A phenylalanine stands amid histidine, proline and glutamate side chains on one face of the target, a NIPSNAP domain-containing protein from Acidimicrobiia. A 70-residue helical minibinder is modelled against this face. All structures and binding effects here are computed, not measured.

Target sequence: MSHLYEFRDYHFNGDFDAYKEWWKEGLAVLGARMDVLGVWFDCGIPARISGADPMPLPHGSANVTWVIRWDDLAQRDQTWEALQDNEEWIACAERHPGFEGYQHMSVRFLEQL

Starting binder: MDLDEYLEEYKRELRRFAGLSPGVAEDARLLTNAARVLKAKLGAGSPEAIRRFRDFFERIKARYEALARQ

Computed backbone of the complex, before any changes:
Amino acid sequence: MSHLYEFRDYHFNGDFDAYKEWWKEGLAVLGARMDVLGVWFDCGIPARISGADPMPLPHGSANVTWVIRWDDLAQRDQTWEALQDNEEWIACAERHPGFEGYQHMSVRFLEQL
Amino acid sequence: MDLDEYLEEYKRELRRFAGLSPGVAEDARLLTNAARVLKAKLGAGSPEAIRRFRDFFERIKARYEALARQ
């Protein structure tokens, strides 16, 4: 039985230091409900792109990537839907530096080799 | 007139595009969380919060309007 892997790639152009700090709480809250495999942030090394840039200027490549493992799409959808009414998530989300800072979000569903 | 009322209106507007993209659900969640932060920081009736929220929604909507023209 294979798992479903959800790769989330964002470009956030708000206060990035505040955003990384927020992720410490965000990871704890999200990780209690999801099998989060990791969260990675742009480290200042410019992206190296061969071919067409999938996220062309002015935003460039994603500066945050995180990965979640699921049993299946139904579990994934149910969990994300339930999260919107979860009191712990709502409080955590209110401390986020501003969701309007997201310039793009890409969600890919993948399987493991 | 306040952020809660605008959020419900914008989510209703987004549902018109659901047949064009499964990403509508992601954007609905983005709008919900954006409103939460703006309410917490500025208040649900804040003119500044409403303006920032409207500007954000218009950016999202523009993408769907472009898809609809294809």

That phenylalanine is the target's Phe99. The binder lays its second helix across it, while its third helix meets the target's Glu100. Each design makes substitutions in the reference, the best binder so far, and is compared with it.

What do Gly45→Asn and Phe53→Leu do? Predicted binding is improved, and this design becomes the reference. Neither the loop position 45 nor position 53 in the third helix touches the target steadily, before or after. The contacts offer little explanation, though the binder's own fold may benefit.

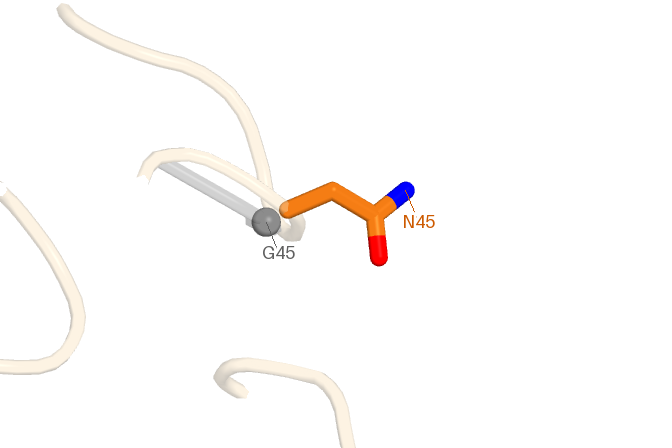
Gly45→Asn, with no target residue near enough to draw; close-ups show old side chains in gray, new ones in orange and target residues in blue. The close-ups each come from a single predicted structure, whose polar contacts are dashed; the discussion ignores those that don't recur across predictions.

How do Leu30→Ile and Asn33→Val fare in the second helix? The modelled interface deteriorates sharply. Leu30 packs against the target's Phe99, Tyr102 and Met105, whereas isoleucine keeps only Met105. Val33 still meets Phe99. Branching next to the backbone may suit this patch poorly, though either substitution could be responsible.

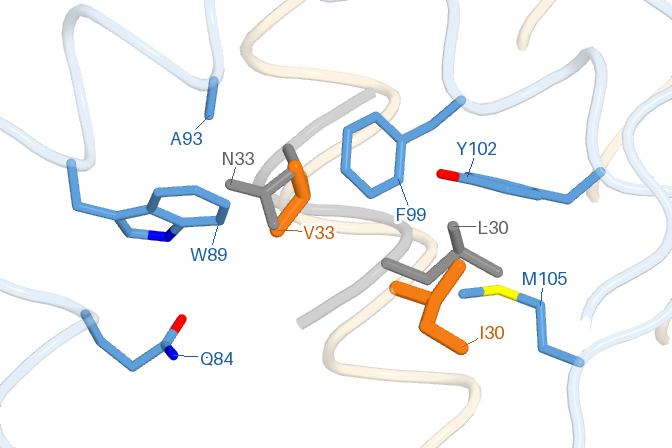
Leu30→Ile and Asn33→Val near the target's Trp89, Phe99, Tyr102 and Met105.

And Glu26→Ile with Arg59→Ala? The design is far less likely to bind, by the model, and has no reliable placement. Glu26 forms salt bridges with the target's Arg8 and Arg76, which isoleucine cannot do. Arg59 only grazes the target's Glu100 and Gln103 in the reference, so the lost acid is the likelier cause.

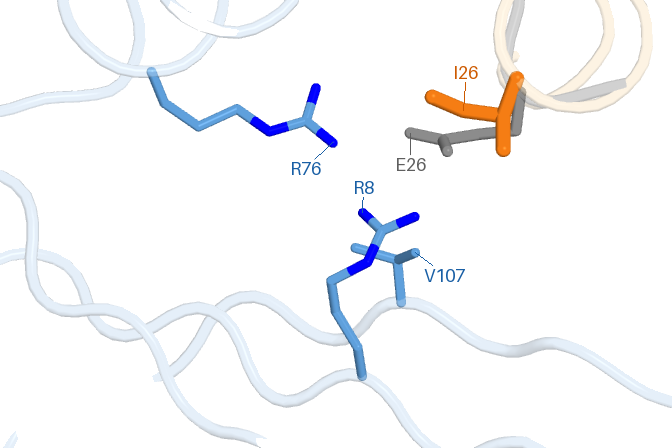
Glu26→Ile, overlaid on the earlier pose, with the target's Arg8, Arg76 and Val107.

What happens with Val37→Tyr and Phe56→Tyr? The predicted effect is negative. Val37 rests on the target's Glu94, His96 and Phe99, while the bulkier tyrosine lies along His96, Pro97 and Gly98. Tyr56 preserves the packing on the target's Phe99 and Glu100. The binder's Asn33 gains a hydrogen bond, but its Leu30 loses Phe99, suggesting that the added bulk shifts the helix.

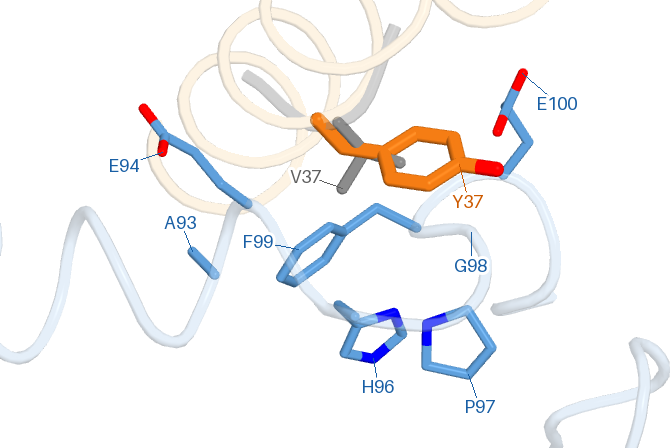
Val37→Tyr beside the target's Glu94, His96, Pro97, Gly98 and Phe99.

Where do Ala40→Thr and Arg59→Lys lead? This pair underperforms in silico. Threonine packs on the target's Glu94 as alanine does, and Lys59 turns a glancing contact into a hydrogen bond with the target's Gln103. The contacts do not explain the decline, and an extra hydrogen bond evidently guarantees nothing.

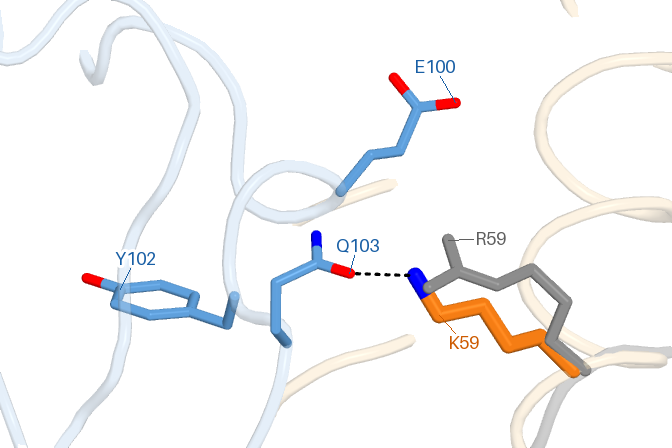
Arg59→Lys with the target's Glu100, Tyr102 and Gln103.

How does the third helix take Arg52→Glu and Phe56→Ser? Predicted binding is greatly reduced, and the model cannot settle on a pose. The salt bridge from Arg52 to the target's Glu100 is replaced by an acid that could repel it. Serine also removes the ring that covers the target's Phe99 and Glu100. Both changes plausibly contribute.

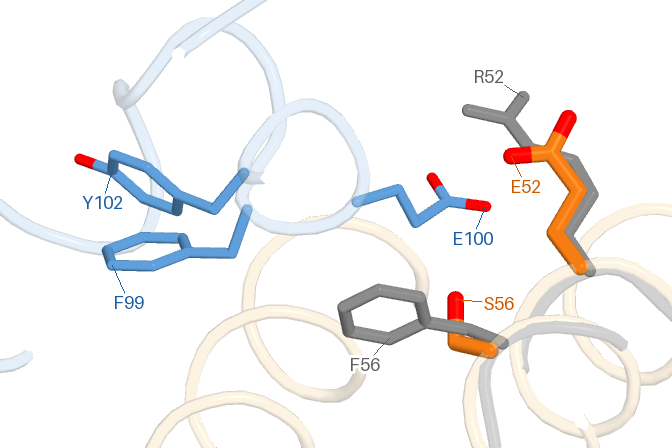
Arg52→Glu and Phe56→Ser, overlaid on the earlier pose, near the target's Phe99, Glu100 and Tyr102.

What about Ala34→Pro and Leu38→Met? The predicted effect is strongly negative, with no dependable pose. The original residues merely brush the target's Phe99 and Glu100, respectively. Proline lacks the backbone hydrogen a helix needs, so it may distort the main binding helix.

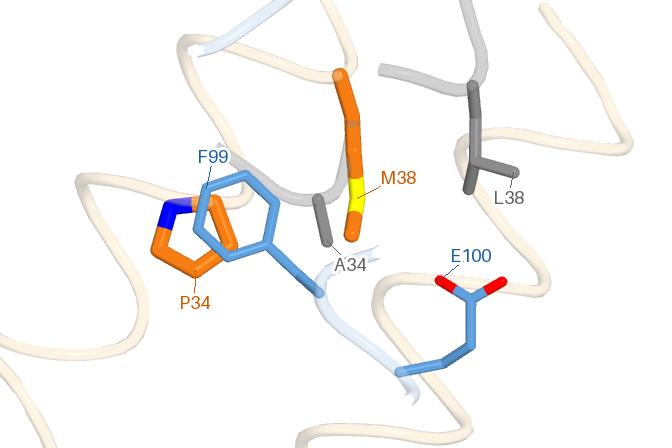
Ala34→Pro and Leu38→Met with the target's Phe99 and Glu100.

What comes of Val37→Thr and Phe56→Val? The design underperforms badly in silico. Threonine is about valine's size but more polar, and it only skims the target around His96 and Phe99. Val56 keeps the target's Glu100 but no longer reaches Phe99. Loosening two contacts with that ring at once probably accounts for the drop.

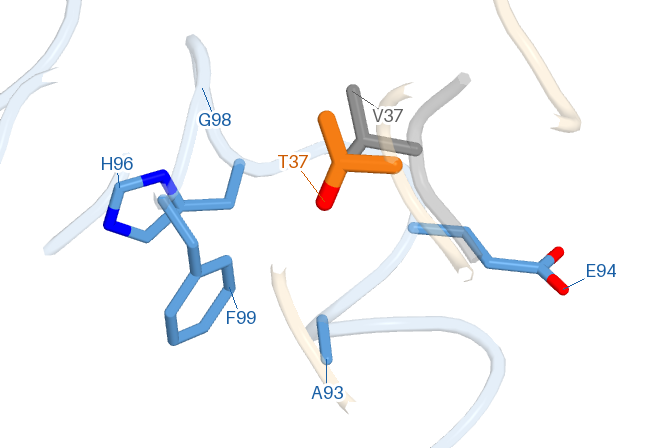
Val37→Thr among the target's Ala93, Glu94, His96, Gly98 and Phe99.

How do Glu9→Arg and Lys41→Arg compare? Predicted binding is essentially unchanged, and the reference stays. Position 9, in the first helix, has no steady target contact either way. Lys41 lightly touches the target's His96 and Pro97, and arginine adds a hydrogen bond to the His96 backbone, with no evident net benefit.

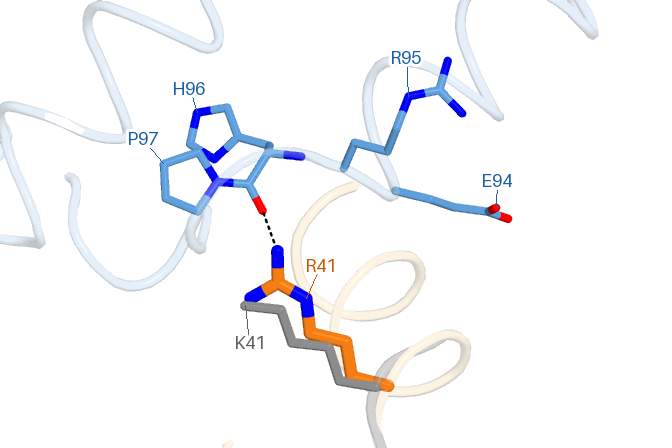
Lys41→Arg beside the target's Glu94, Arg95, His96 and Pro97.

And Arg36→Tyr with Lys41→Glu? By the model, binding becomes much less likely, and no trustworthy pose emerges. Arg36 hydrogen-bonds to the backbone of the target's Gln84 and packs on Ile90, a combination that rigid tyrosine may not reproduce. Glu41 also brings negative charge near the target's Glu94. The two effects cannot be separated.

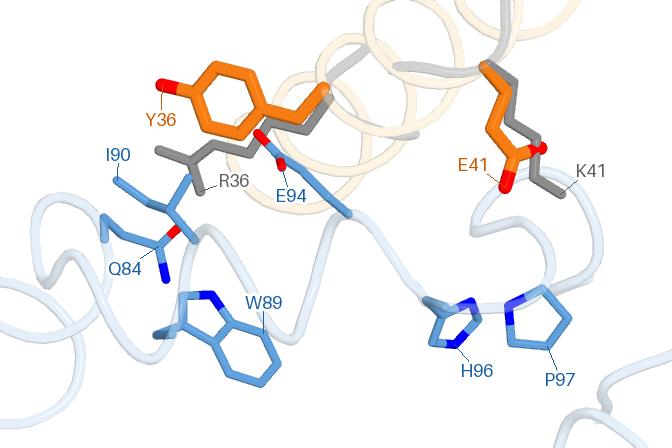
Arg36→Tyr and Lys41→Glu, overlaid on the earlier pose, with the target's Gln84, Ile90, Glu94 and His96.

What follows from Glu26→Asp and Lys41→Asn? The modelled interface deteriorates markedly. Aspartate retains the charge but is one carbon shorter, and it pairs with the target's Arg76 while losing Arg8. Asn41 gives up the light touch on the target's His96 and Pro97. Reach, as well as charge, appears to matter at position 26.

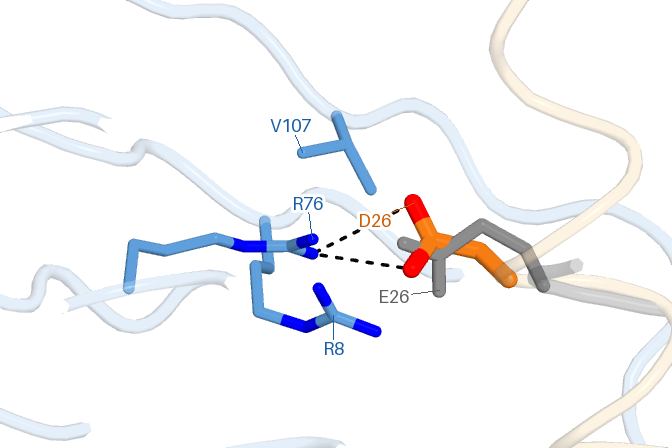
Glu26→Asp with the target's Arg8, Arg76 and Val107.

How does Arg29→Ala do alongside Lys41→Glu? Predicted binding falls steeply, leaving the binder's position uncertain. Alanine removes a possible repulsion from the target's Arg76, but also the long side chain that packs on Gln84. Both designs carrying Glu41 lose their pose, so the harm cannot be pinned on Ala29.

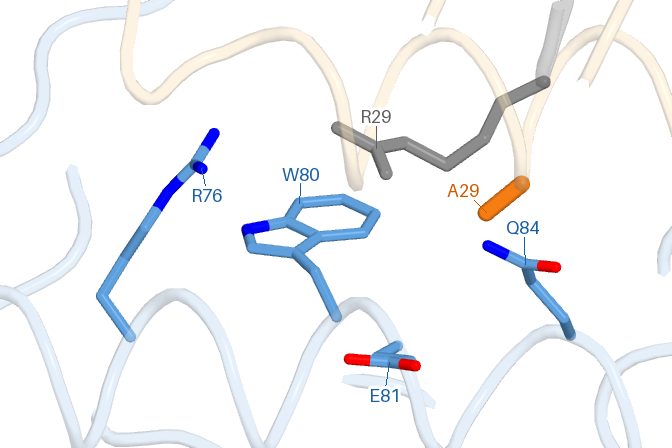
Arg29→Ala near the target's Arg76, Trp80, Glu81 and Gln84.

What is the effect of Leu38→Phe and Arg52→Lys? The design performs about as well as the reference in silico and is not carried forward. Phe38 packs on the target's Glu100, which leucine hardly reaches, while Lys52 loses both the salt bridge and the packing there. The changes may offset each other, or that bridge may be dispensable.

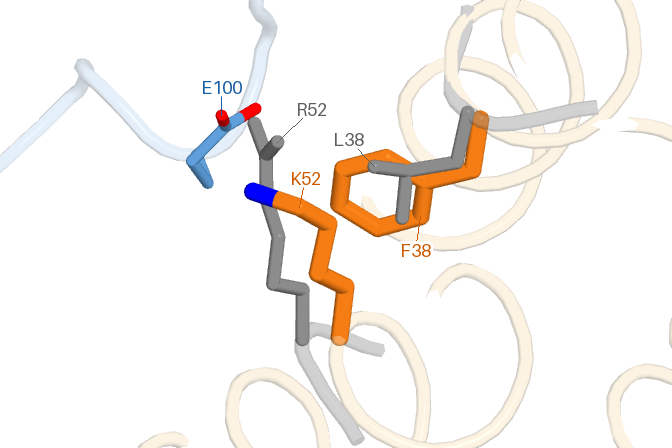
Leu38→Phe and Arg52→Lys around the target's Glu100.

What about Glu26→Tyr and Leu38→Arg? The predicted effect is heavily negative, and the model finds no convincing arrangement. Arg38 might be expected to suit the target's nearby Glu100, but tyrosine cannot form salt bridges with Arg8 and Arg76. Every design replacing the binder's Glu26 has fared poorly, which points to that position, although each carries a second substitution.

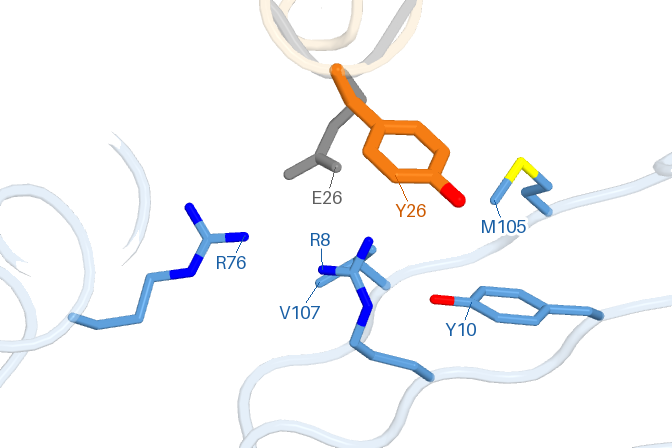
Glu26→Tyr, overlaid on the earlier pose, with the target's Arg8, Tyr10, Arg76 and Val107.

How do Leu30→Glu and Lys41→Arg play out? Predicted binding is severely reduced. Glu30 keeps the target's Met105 but loses Phe99 and Tyr102, just as isoleucine does. Arg41 again bonds to the target's His96 backbone and was tolerated earlier, so the likely cause is trading a well-fitted leucine for a charge in a hydrophobic patch.

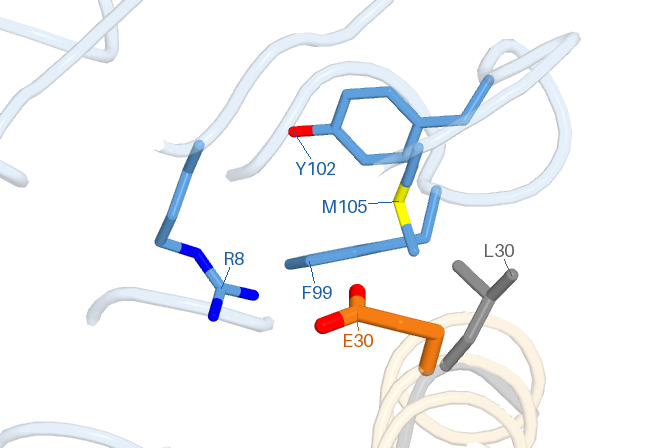
Leu30→Glu among the target's Arg8, Phe99, Tyr102 and Met105.

And Ala40→Ser with Arg59→Phe? This design underperforms by a wide margin in silico. Serine still packs on the target's Glu94, and Phe59 leans on Gln103, while the binder's Arg52 loses its packing on Glu100. These modest shifts do not fully explain the result. Removing a positive charge near that target glutamate may play a part.

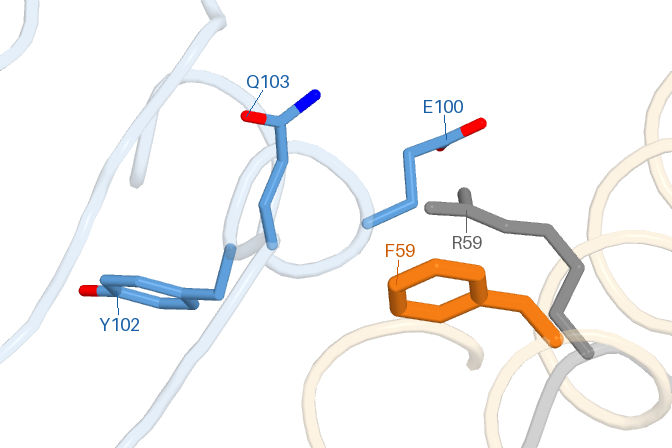
Arg59→Phe with the target's Glu100, Tyr102 and Gln103.

What do Ala28→Leu and Val37→Ala bring? The modelled interface improves, and the design becomes the reference. Position 28 makes no steady target contact with either side chain. Ala37 keeps the target's Glu94 but gives up His96 and Phe99, and the binder's Asn33 now packs on and hydrogen-bonds to the target's Trp89. A smaller, helix-friendly residue may let the helix seat better, although Leu28 could also help by supporting the fold.

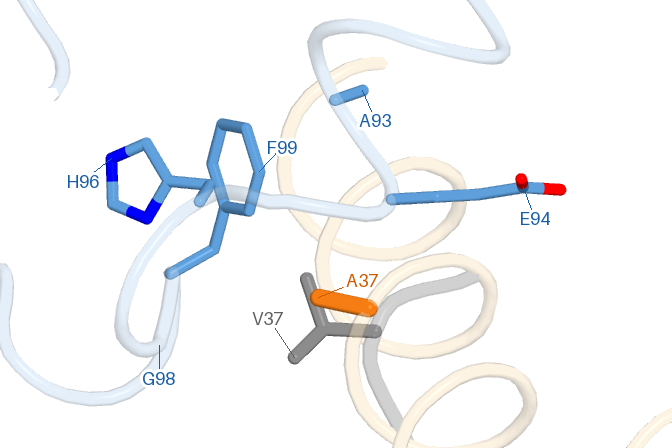
Val37→Ala beside the target's Ala93, Glu94, His96, Gly98 and Phe99.

That design is the best overall. It carries Ala28→Leu, Val37→Ala, Gly45→Asn and Phe53→Leu, has a confidently modelled interface, and is predicted to bind far better than the starting binder.

Final binder: MDLDEYLEEYKRELRRFAGLSPGVAEDLRLLTNAARALKAKLGANSPEAIRRLRDFFERIKARYEALARQ

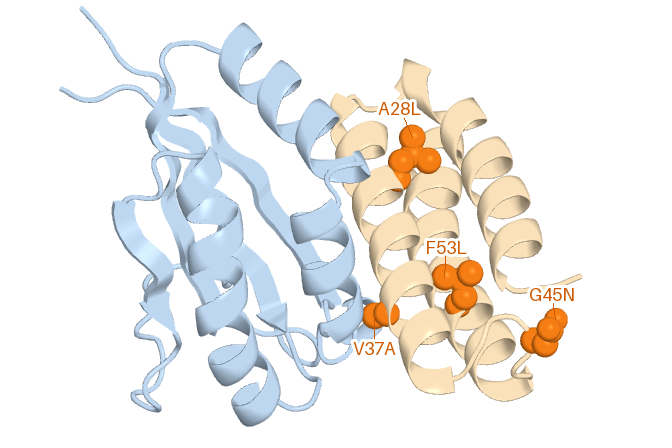
The final complex, with the target in pale blue, the binder in pale orange and side chains that differ from the start as orange spheres.

Substitutions always came in pairs, so the preferences at single positions are inferences. The predictions favor a glutamate at binder position 26, long enough to bridge the target's Arg8 and Arg76. Around the target's Phe99, they favor leucine at 30, which also reaches Tyr102 and Met105, and an aromatic ring at 56. Asn33 supplies hydrogen bonds to the target's Gln84 and Trp89, and alanines at 37 and 40 sit against its Glu94. The favored design keeps arginines at 29 and 36 by the target's Gln84, and at 52 and 59 by its Glu100.

The predictions argue against shortening or neutralizing the binder's Glu26, placing acids at 30, 41 or 52, shrinking Phe56, putting a bulky or polar residue at 37, and introducing proline into the second helix. Positions away from the target deserve attention too, since three of the four retained substitutions make no steady contact with it.